Side-chain recognition between a nanobody and an acyl carrier protein

The target was an acyl carrier protein from Paenibacillus: MDIGNQVRMLMSVDGCGILQAGEIQDTRTLYDIGLDSLRFMELVILLEERFGIELPDDILEVEPETMVSDIIGAVEACLIKKREQSSYGLTGDEANG

The starting binder was a nanobody, numbered here sequentially along its chain: QVQLVESGGGPVEAGGSLRLSCAASGRTSSFRPMAWFRQAPGKEREFLSVLLGKFGITSIADSVKGRFTMSRDPAKITVYLQMNGLKPEDTAVYYCAAVEINLDLDPRDPDDYDDWGQGTQVTVSS

All structures and binding outcomes described here were computed, not measured.

In the first step the binder was changed by L103V, with no net effect on predicted binding. L103, in CDR3, had rested against target I3, E76 and L79 while its backbone formed a hydrogen bond to target R83. Valine lost E76 but kept the rest, which suggested that the extra reach of leucine mattered little. The starting design remained the template.

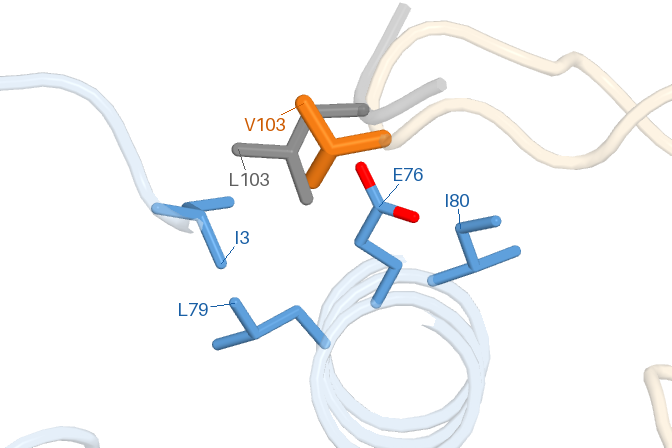
L103V near target I3, E76, L79 and I80, with the old side chain in gray, the new one in orange and target residues in blue. The close-ups each come from a single predicted structure, whose polar contacts are dashed; the text goes by what most predictions agree on, which may be fewer bonds.

The model suggested that L105S greatly hindered recognition of the target. L105, also in CDR3, had covered target I80 and made another backbone hydrogen bond to R83. The serine variant could not be placed reliably on the target. Since serine can offer the same backbone bond, the likely loss was the nonpolar cover over I80, and leucine was kept.

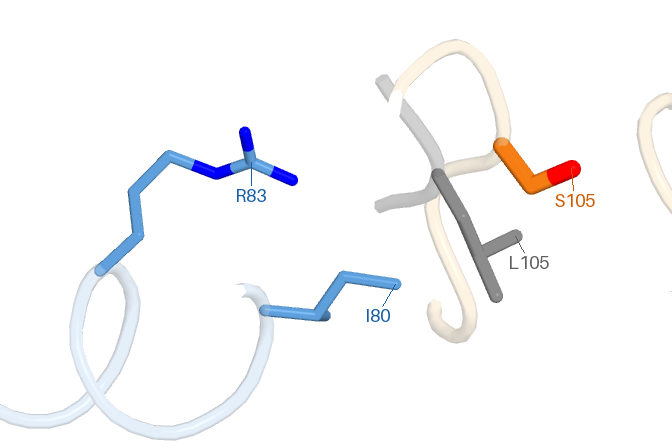
L105S with target I80 and R83.

For S30E/F55K/L103V/R108H, predicted binding was much lower, and no dependable complex emerged. In the template, F55 of CDR2 lay among target D58, I59, D70, I71 and A74, R108 of CDR3 formed a salt bridge with target E84, and S30 of CDR1 only grazed D70. L103V had been tolerated alone, so suspicion fell on the others: a charge replacing a well-packed ring, a shorter and mostly neutral partner for E84, and an acid beside D70. Their shares could not be separated.

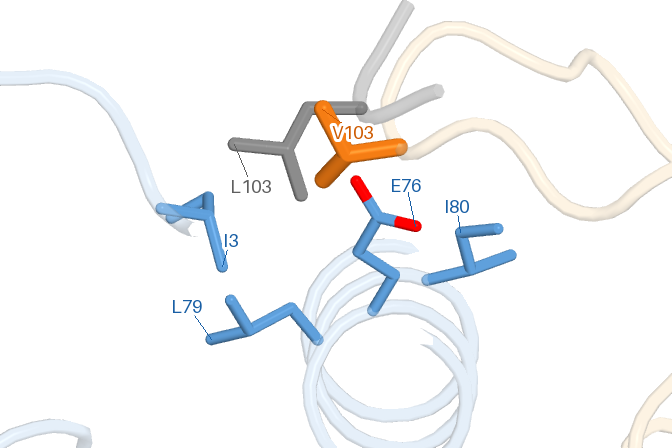
L103V, one of this step's mutations, with target I3, E76, L79 and I80.

The prediction for N102E was weaker binding. N102, in CDR3, had made only glancing contact with target E76 and I80. A carboxylate there might have been repelled by E76, but the variant's position was too uncertain to confirm this. Asparagine stayed.

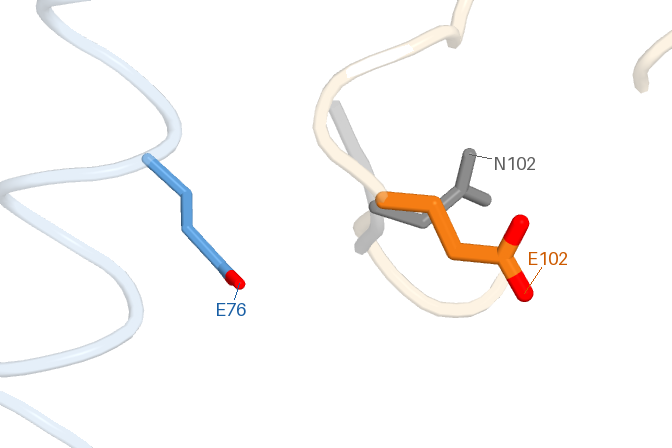
N102E beside target E76.

S59G appeared to have no effect on modelled binding. The CDR2 serine had formed a hydrogen bond with target E84, whereas glycine made no lasting contact. That bond was apparently dispensable, as often happens when water can take over from a polar partner. The template was unchanged.

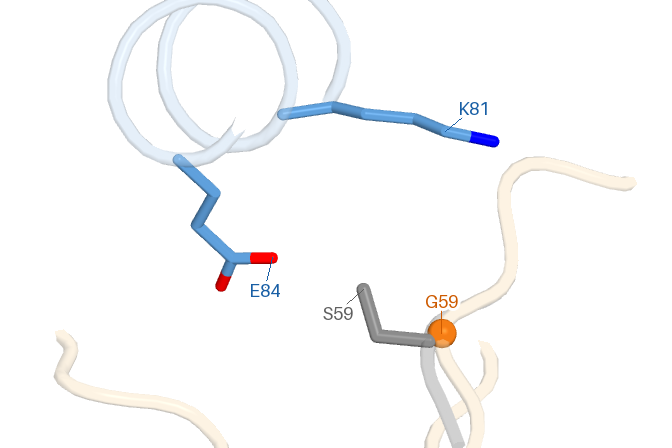
S59G with target K81 and E84.

The binder was next changed by S30A/K54P/F55W/I57F, and predicted binding was impaired. S30 had been peripheral, but K54 had formed a salt bridge with target D70, F55 had fitted against the patch around target I59, and I57 had lain against target P56, A77, C78 and K81. Proline removed the charge and would have constrained CDR2 just as the larger rings demanded more room. With no trustworthy complex to inspect, these remained possible causes, and the set was dropped.

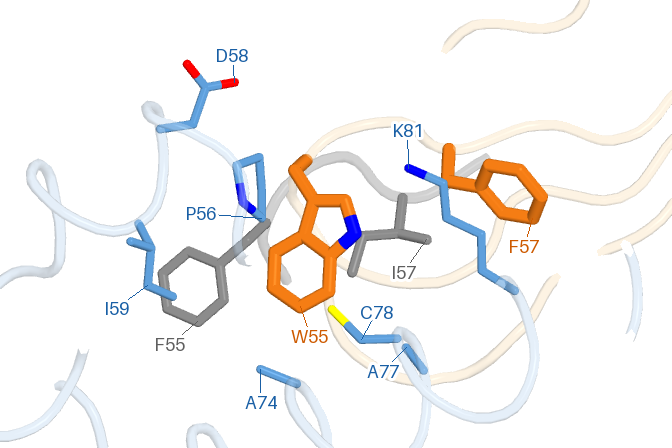
F55W and I57F with target P56, D58, I59, A74, A77, C78 and K81.

The model indicated that S59Q hindered recognition. Glutamine lost the serine's hydrogen bond to target E84 and only brushed K81 and E84. Nearby, binder P107 came to rest on E84, and binder D106 approached that same acid, bringing like charges together. Because glycine had given up the hydrogen bond without penalty, the longer side chain and the accompanying shift were the more plausible causes. Serine was retained.

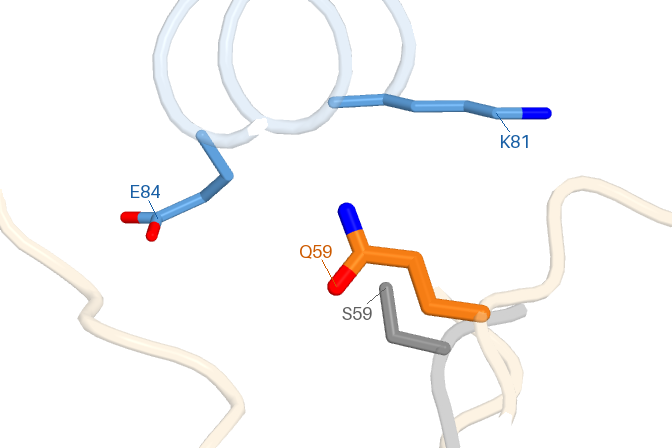
S59Q with target K81 and E84.

For G53S, predicted binding was much higher. The CDR2 glycine had made no persistent contact, and serine only lightly touched target A74 and A77. So little contact did not explain so large a gain. Serine may have filled a small gap over the alanines or, being less flexible than glycine, steadied the loop that carried K54 and F55. This variant became the template.

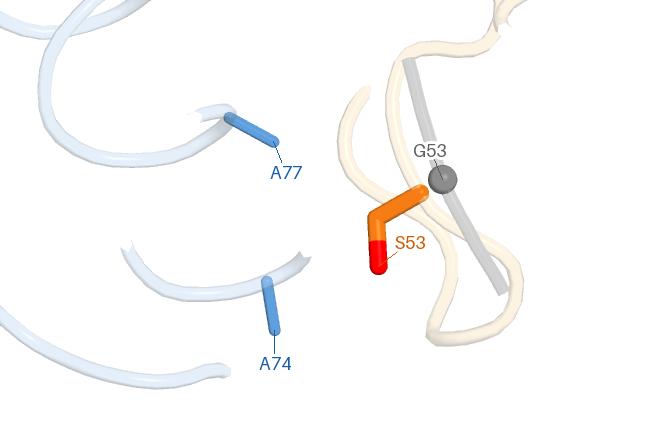
G53S with target A74 and A77.

The verdict on S29D/S53N/F55W/L103T was far weaker predicted binding. In CDR1, D29 lost the serine's faint contact with target M67. N53 pressed on target A77 but left A74, while W55 reached target P56 and T66 and gave up I71. T103 kept the backbone bond to target R83 but lost leucine's packing on I3 and L79. Binder R108 gained packing and a hydrogen bond with target Y88, yet the new contacts evidently did not compensate. Crowding in CDR2 and lost nonpolar contact in CDR3 were both plausible, and none of the mutations was kept.

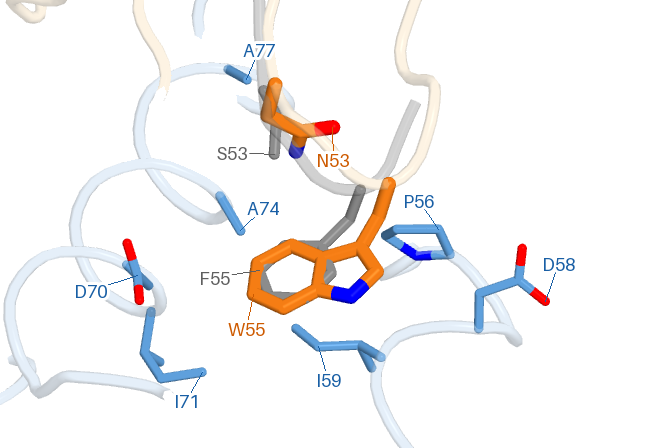
F55W and S53N with target P56, D58, I59, D70, I71, A74 and A77.

L105I appeared to leave predicted binding where it was. Isoleucine preserved both the packing on target I80 and the backbone bond to R83, and binder R108 picked up a hydrogen bond to target Y88 without evident benefit. Set beside the serine result, this suggested that the site needed an aliphatic group of about this size, with either branching pattern. The template kept leucine.

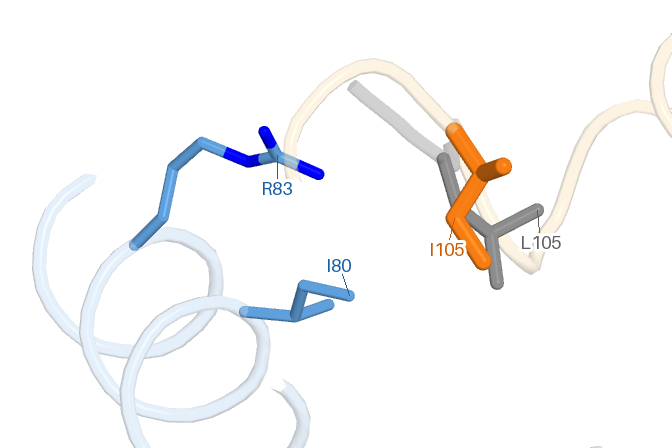
L105I with target I80 and R83.

The template was then changed by S30D/I57V/L103V/D109N, and the computed result was enhanced binding. D30 lightly touched target M67 as well as S69, which the serine had grazed. V57 held target P56, A77 and K81 but released C78, and V103 held L79 and the backbone bond to R83 but released I3. Position 109, in CDR3, made no steady contact before or after, although removing an acid might have eased approach to an acid-rich target. The contacts offered no clear explanation and no single mutation could be credited. All four were carried into the new template.

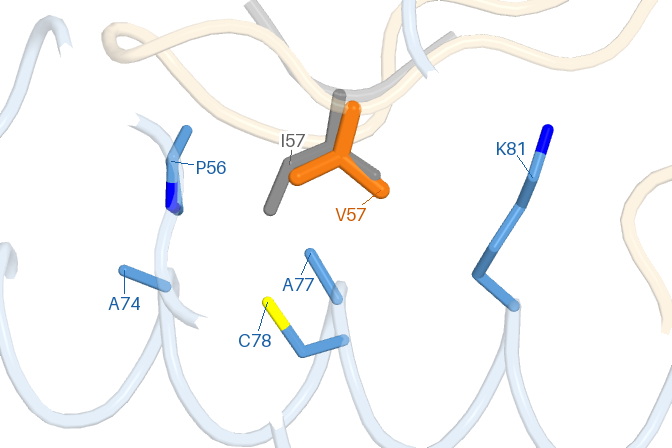
I57V with target P56, A74, A77, C78 and K81.

The model suggested that S53I/V57G/V103L/D104P severely hindered recognition, and it found no credible bound arrangement. Isoleucine added bulk where serine had just met target A74 and A77, and glycine removed the side chain that had rested on P56, A77 and K81. Proline replaced D104, which had skimmed target R83, and might have distorted the flanking backbone that bonded to that arginine. The return to L103 seemed the least likely culprit, given the earlier exchange there. The template stood.

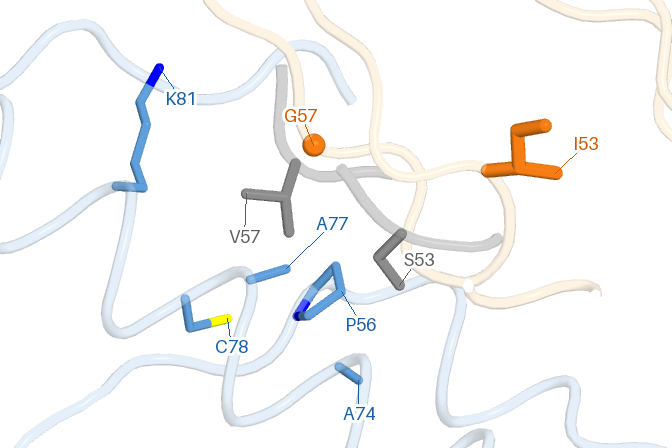
V57G and S53I, with the variant laid onto the template's pose, near target P56, A74, A77, C78 and K81.

For L52Y, modelled binding was much lower. L52, in CDR2, had sat against target A77 and I80. Tyrosine kept both and added a hydrogen bond to E84, but binder D30 now lay close to target D70, an unfavorable pairing of acids. The larger ring may have shifted the binder on the target helix, at a cost greater than the new bond could repay. Leucine was kept.

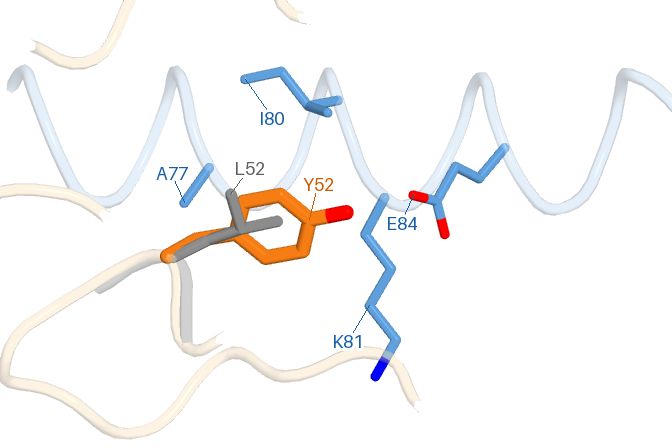
L52Y with target A77, I80, K81 and E84.

The prediction for D30T/F55D/T58S/R108K was far weaker binding, with no reliable placement on the target. Position 30 had been marginal, serine could in principle have kept the backbone bond from binder T58 to target K81, and lysine preserved the charge facing E84. F55D was the harshest change chemically, putting a carboxylate where a ring had lain between target D58 and D70 and over I59 and A74. It was the leading suspect, though not tested alone, and the set was discarded.

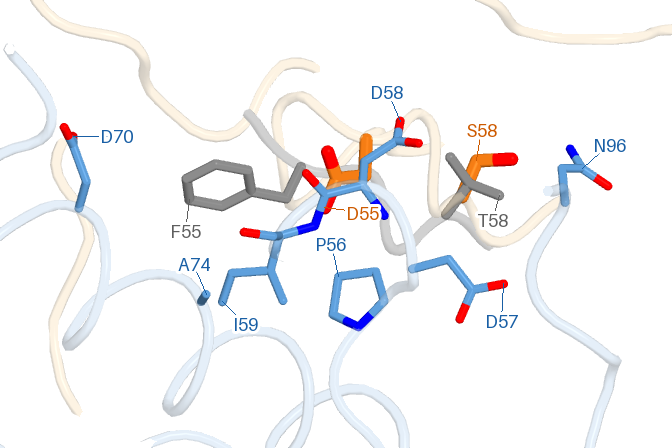
F55D and T58S, with the variant laid onto the template's pose, near target P56, D58, I59, D70 and A74.

L52Y/I101K/L105W/P107N appeared to impair predicted binding greatly. Every replaced residue had touched target I80. L52 had also met A77, I101 of CDR3 had spanned G73, E76 and A77, and P107 had reached E84. The variant gave no convincing complex. L52Y had been damaging by itself, so the result said little about the others, although charge, bulk and polarity all seemed ill suited to this largely nonpolar surface. The template was retained.

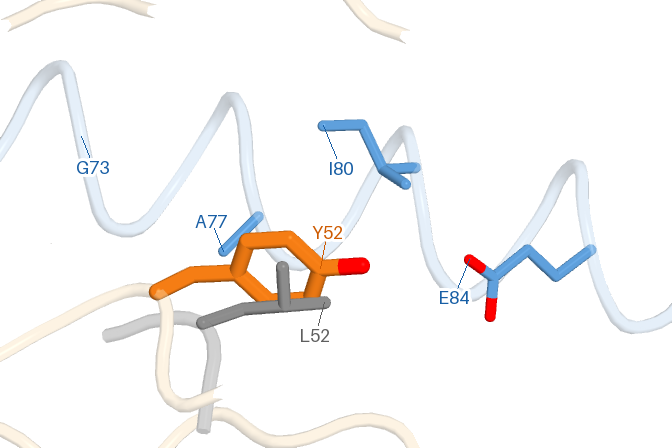
L52Y, one of this step's mutations, with target G73, A77, I80 and E84.

The binder was changed by L105F, and what followed was a drop in predicted binding. Phenylalanine still covered target I80 and kept the backbone bond to R83. The losses lay elsewhere: binder I101 left target G73, and binder R108 lost its salt bridge with E84. The ring was probably accommodated by displacing other parts of CDR3, so hydrophobicity alone did not seem sufficient at this position. Leucine stayed.

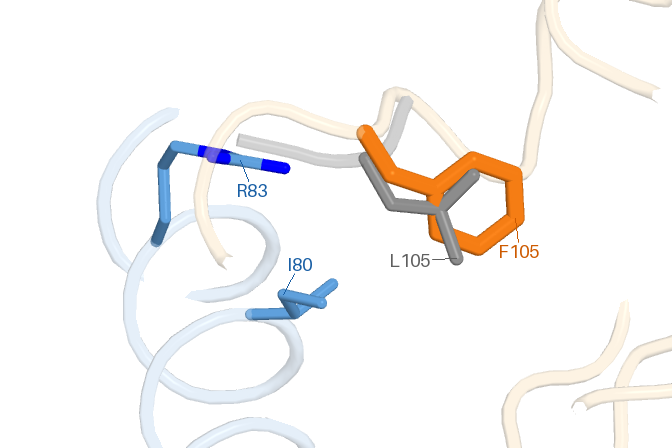
L105F with target I80 and R83.

The model indicated that F55V/S59N/I101K/R108M strongly hindered recognition, leaving the bound arrangement unresolved. Valine offered less surface than F55 to the patch around target I59, and lysine put a charge where I101 had covered G73, E76, A77 and I80. Methionine could not replace the salt bridge from R108 to target E84, while asparagine altered that acid's other partner, binder S59. Any of these might have contributed, and none was adopted.

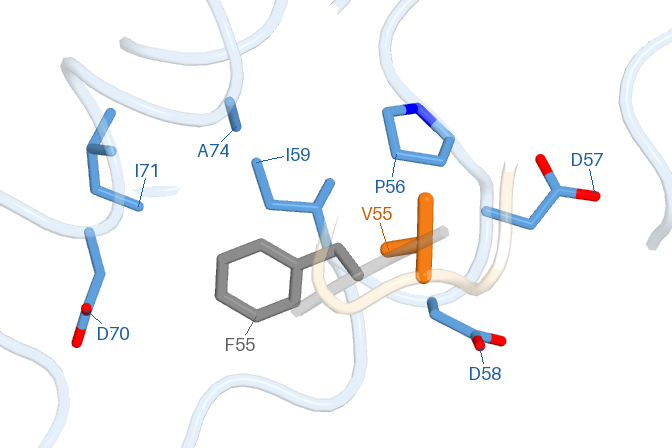
F55V, with the variant laid onto the template's pose, near target P56, D58, I59, D70, I71 and A74.

For F55W/I101N/V103K/D104R, predicted binding was again much lower, and the model could not settle on a complex. Tryptophan enlarged the ring facing target I59 and A74. Asparagine and lysine replaced the aliphatic groups that had covered target A77, I80 and L79, and arginine put a positive charge where D104 had grazed target R83. Lost packing and repulsion were reasonable inferences but could not be distinguished. The template was unchanged.

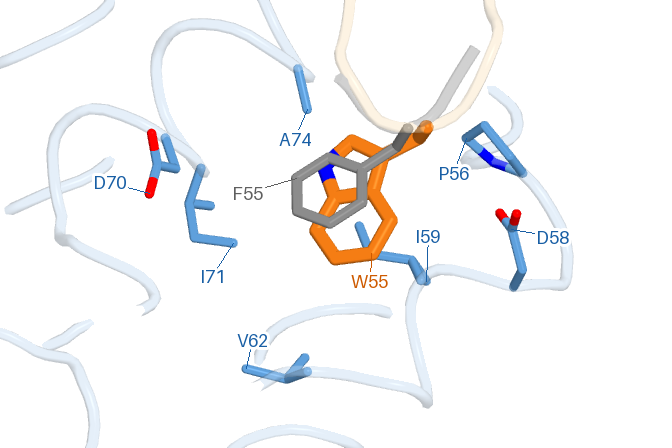
F55W with target P56, D58, I59, V62, D70, I71 and A74.

The verdict on R108I was weaker predicted binding. Arginine had paired with target E84, whereas isoleucine found no steady partner, and binder I101 also lost its packing on target G73 and A77. The salt bridge may therefore have helped to seat CDR3 as a whole, in contrast to the dispensable hydrogen bond from S59 to the same glutamate. Arginine was kept.

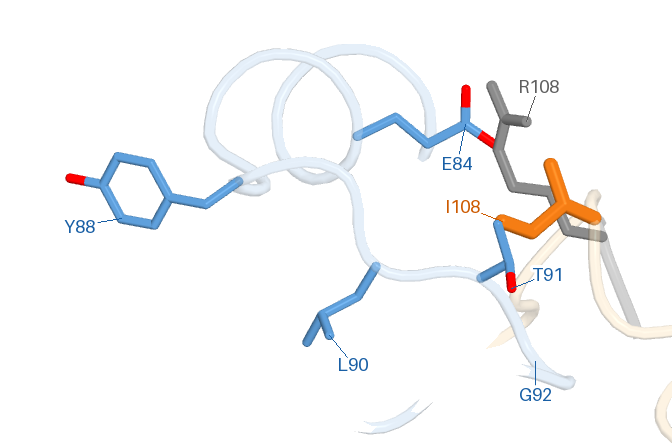
R108I with target E84, Y88, L90, T91 and G92.

The best design overall carried S30D/G53S/I57V/L103V/D109N. It was predicted to bind far better than the starting nanobody, although its modelled interface was only moderately certain.

Its sequence was: QVQLVESGGGPVEAGGSLRLSCAASGRTSDFRPMAWFRQAPGKEREFLSVLLSKFGVTSIADSVKGRFTMSRDPAKITVYLQMNGLKPEDTAVYYCAAVEINVDLDPRNPDDYDDWGQGTQVTVSS

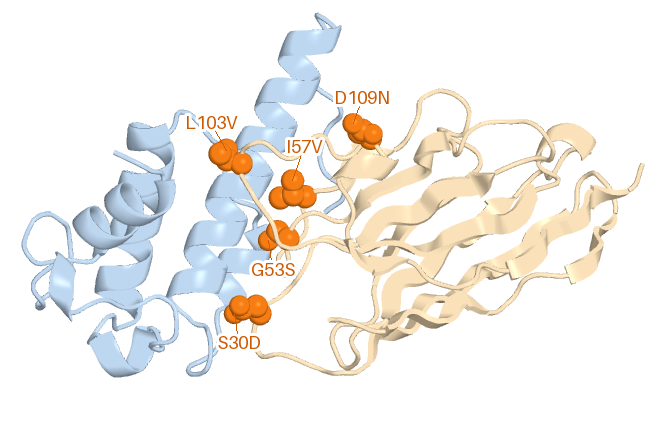
The whole final complex, with the target in pale blue, the binder in pale orange and the side chains that differ from the start as orange spheres.

Taken together, the predictions favored close-fitting nonpolar side chains along the target helix from G73 to I80. Binder L52, I101, L105 and P107 converged on target I80, V57 covered P56, A77 and K81, and V103 met L79. Position 105 accepted leucine or isoleucine, position 103 leucine or valine, and position 52 preferred leucine to tyrosine. Serine at 53, facing target A74 and A77, gave the one large gain traceable to a single mutation. F55 covered the patch around target I59 and A74. Every variant that replaced F55 or I101 fared worse, but neither was changed alone, so the case for keeping them was indirect.

Around this core, the predictions favored positive partners for the target's acids. The final model paired binder R108 with E84, K54 with D70 and framework R72 with D58, though only R108 was tested singly. Backbone hydrogen bonds ran from binder T58 to target K81 and from V103 and L105 to R83, and position 59 did best with a small residue, serine or glycine. The predictions disfavored aromatic bulk at 52 or 105, a small polar residue at 105, glutamine at 59, glutamate at 102 near target E76, and an aliphatic replacement for R108. An added hydrogen bond was no assurance of better predicted binding, and preserving the fit of the surrounding loops appeared to matter more.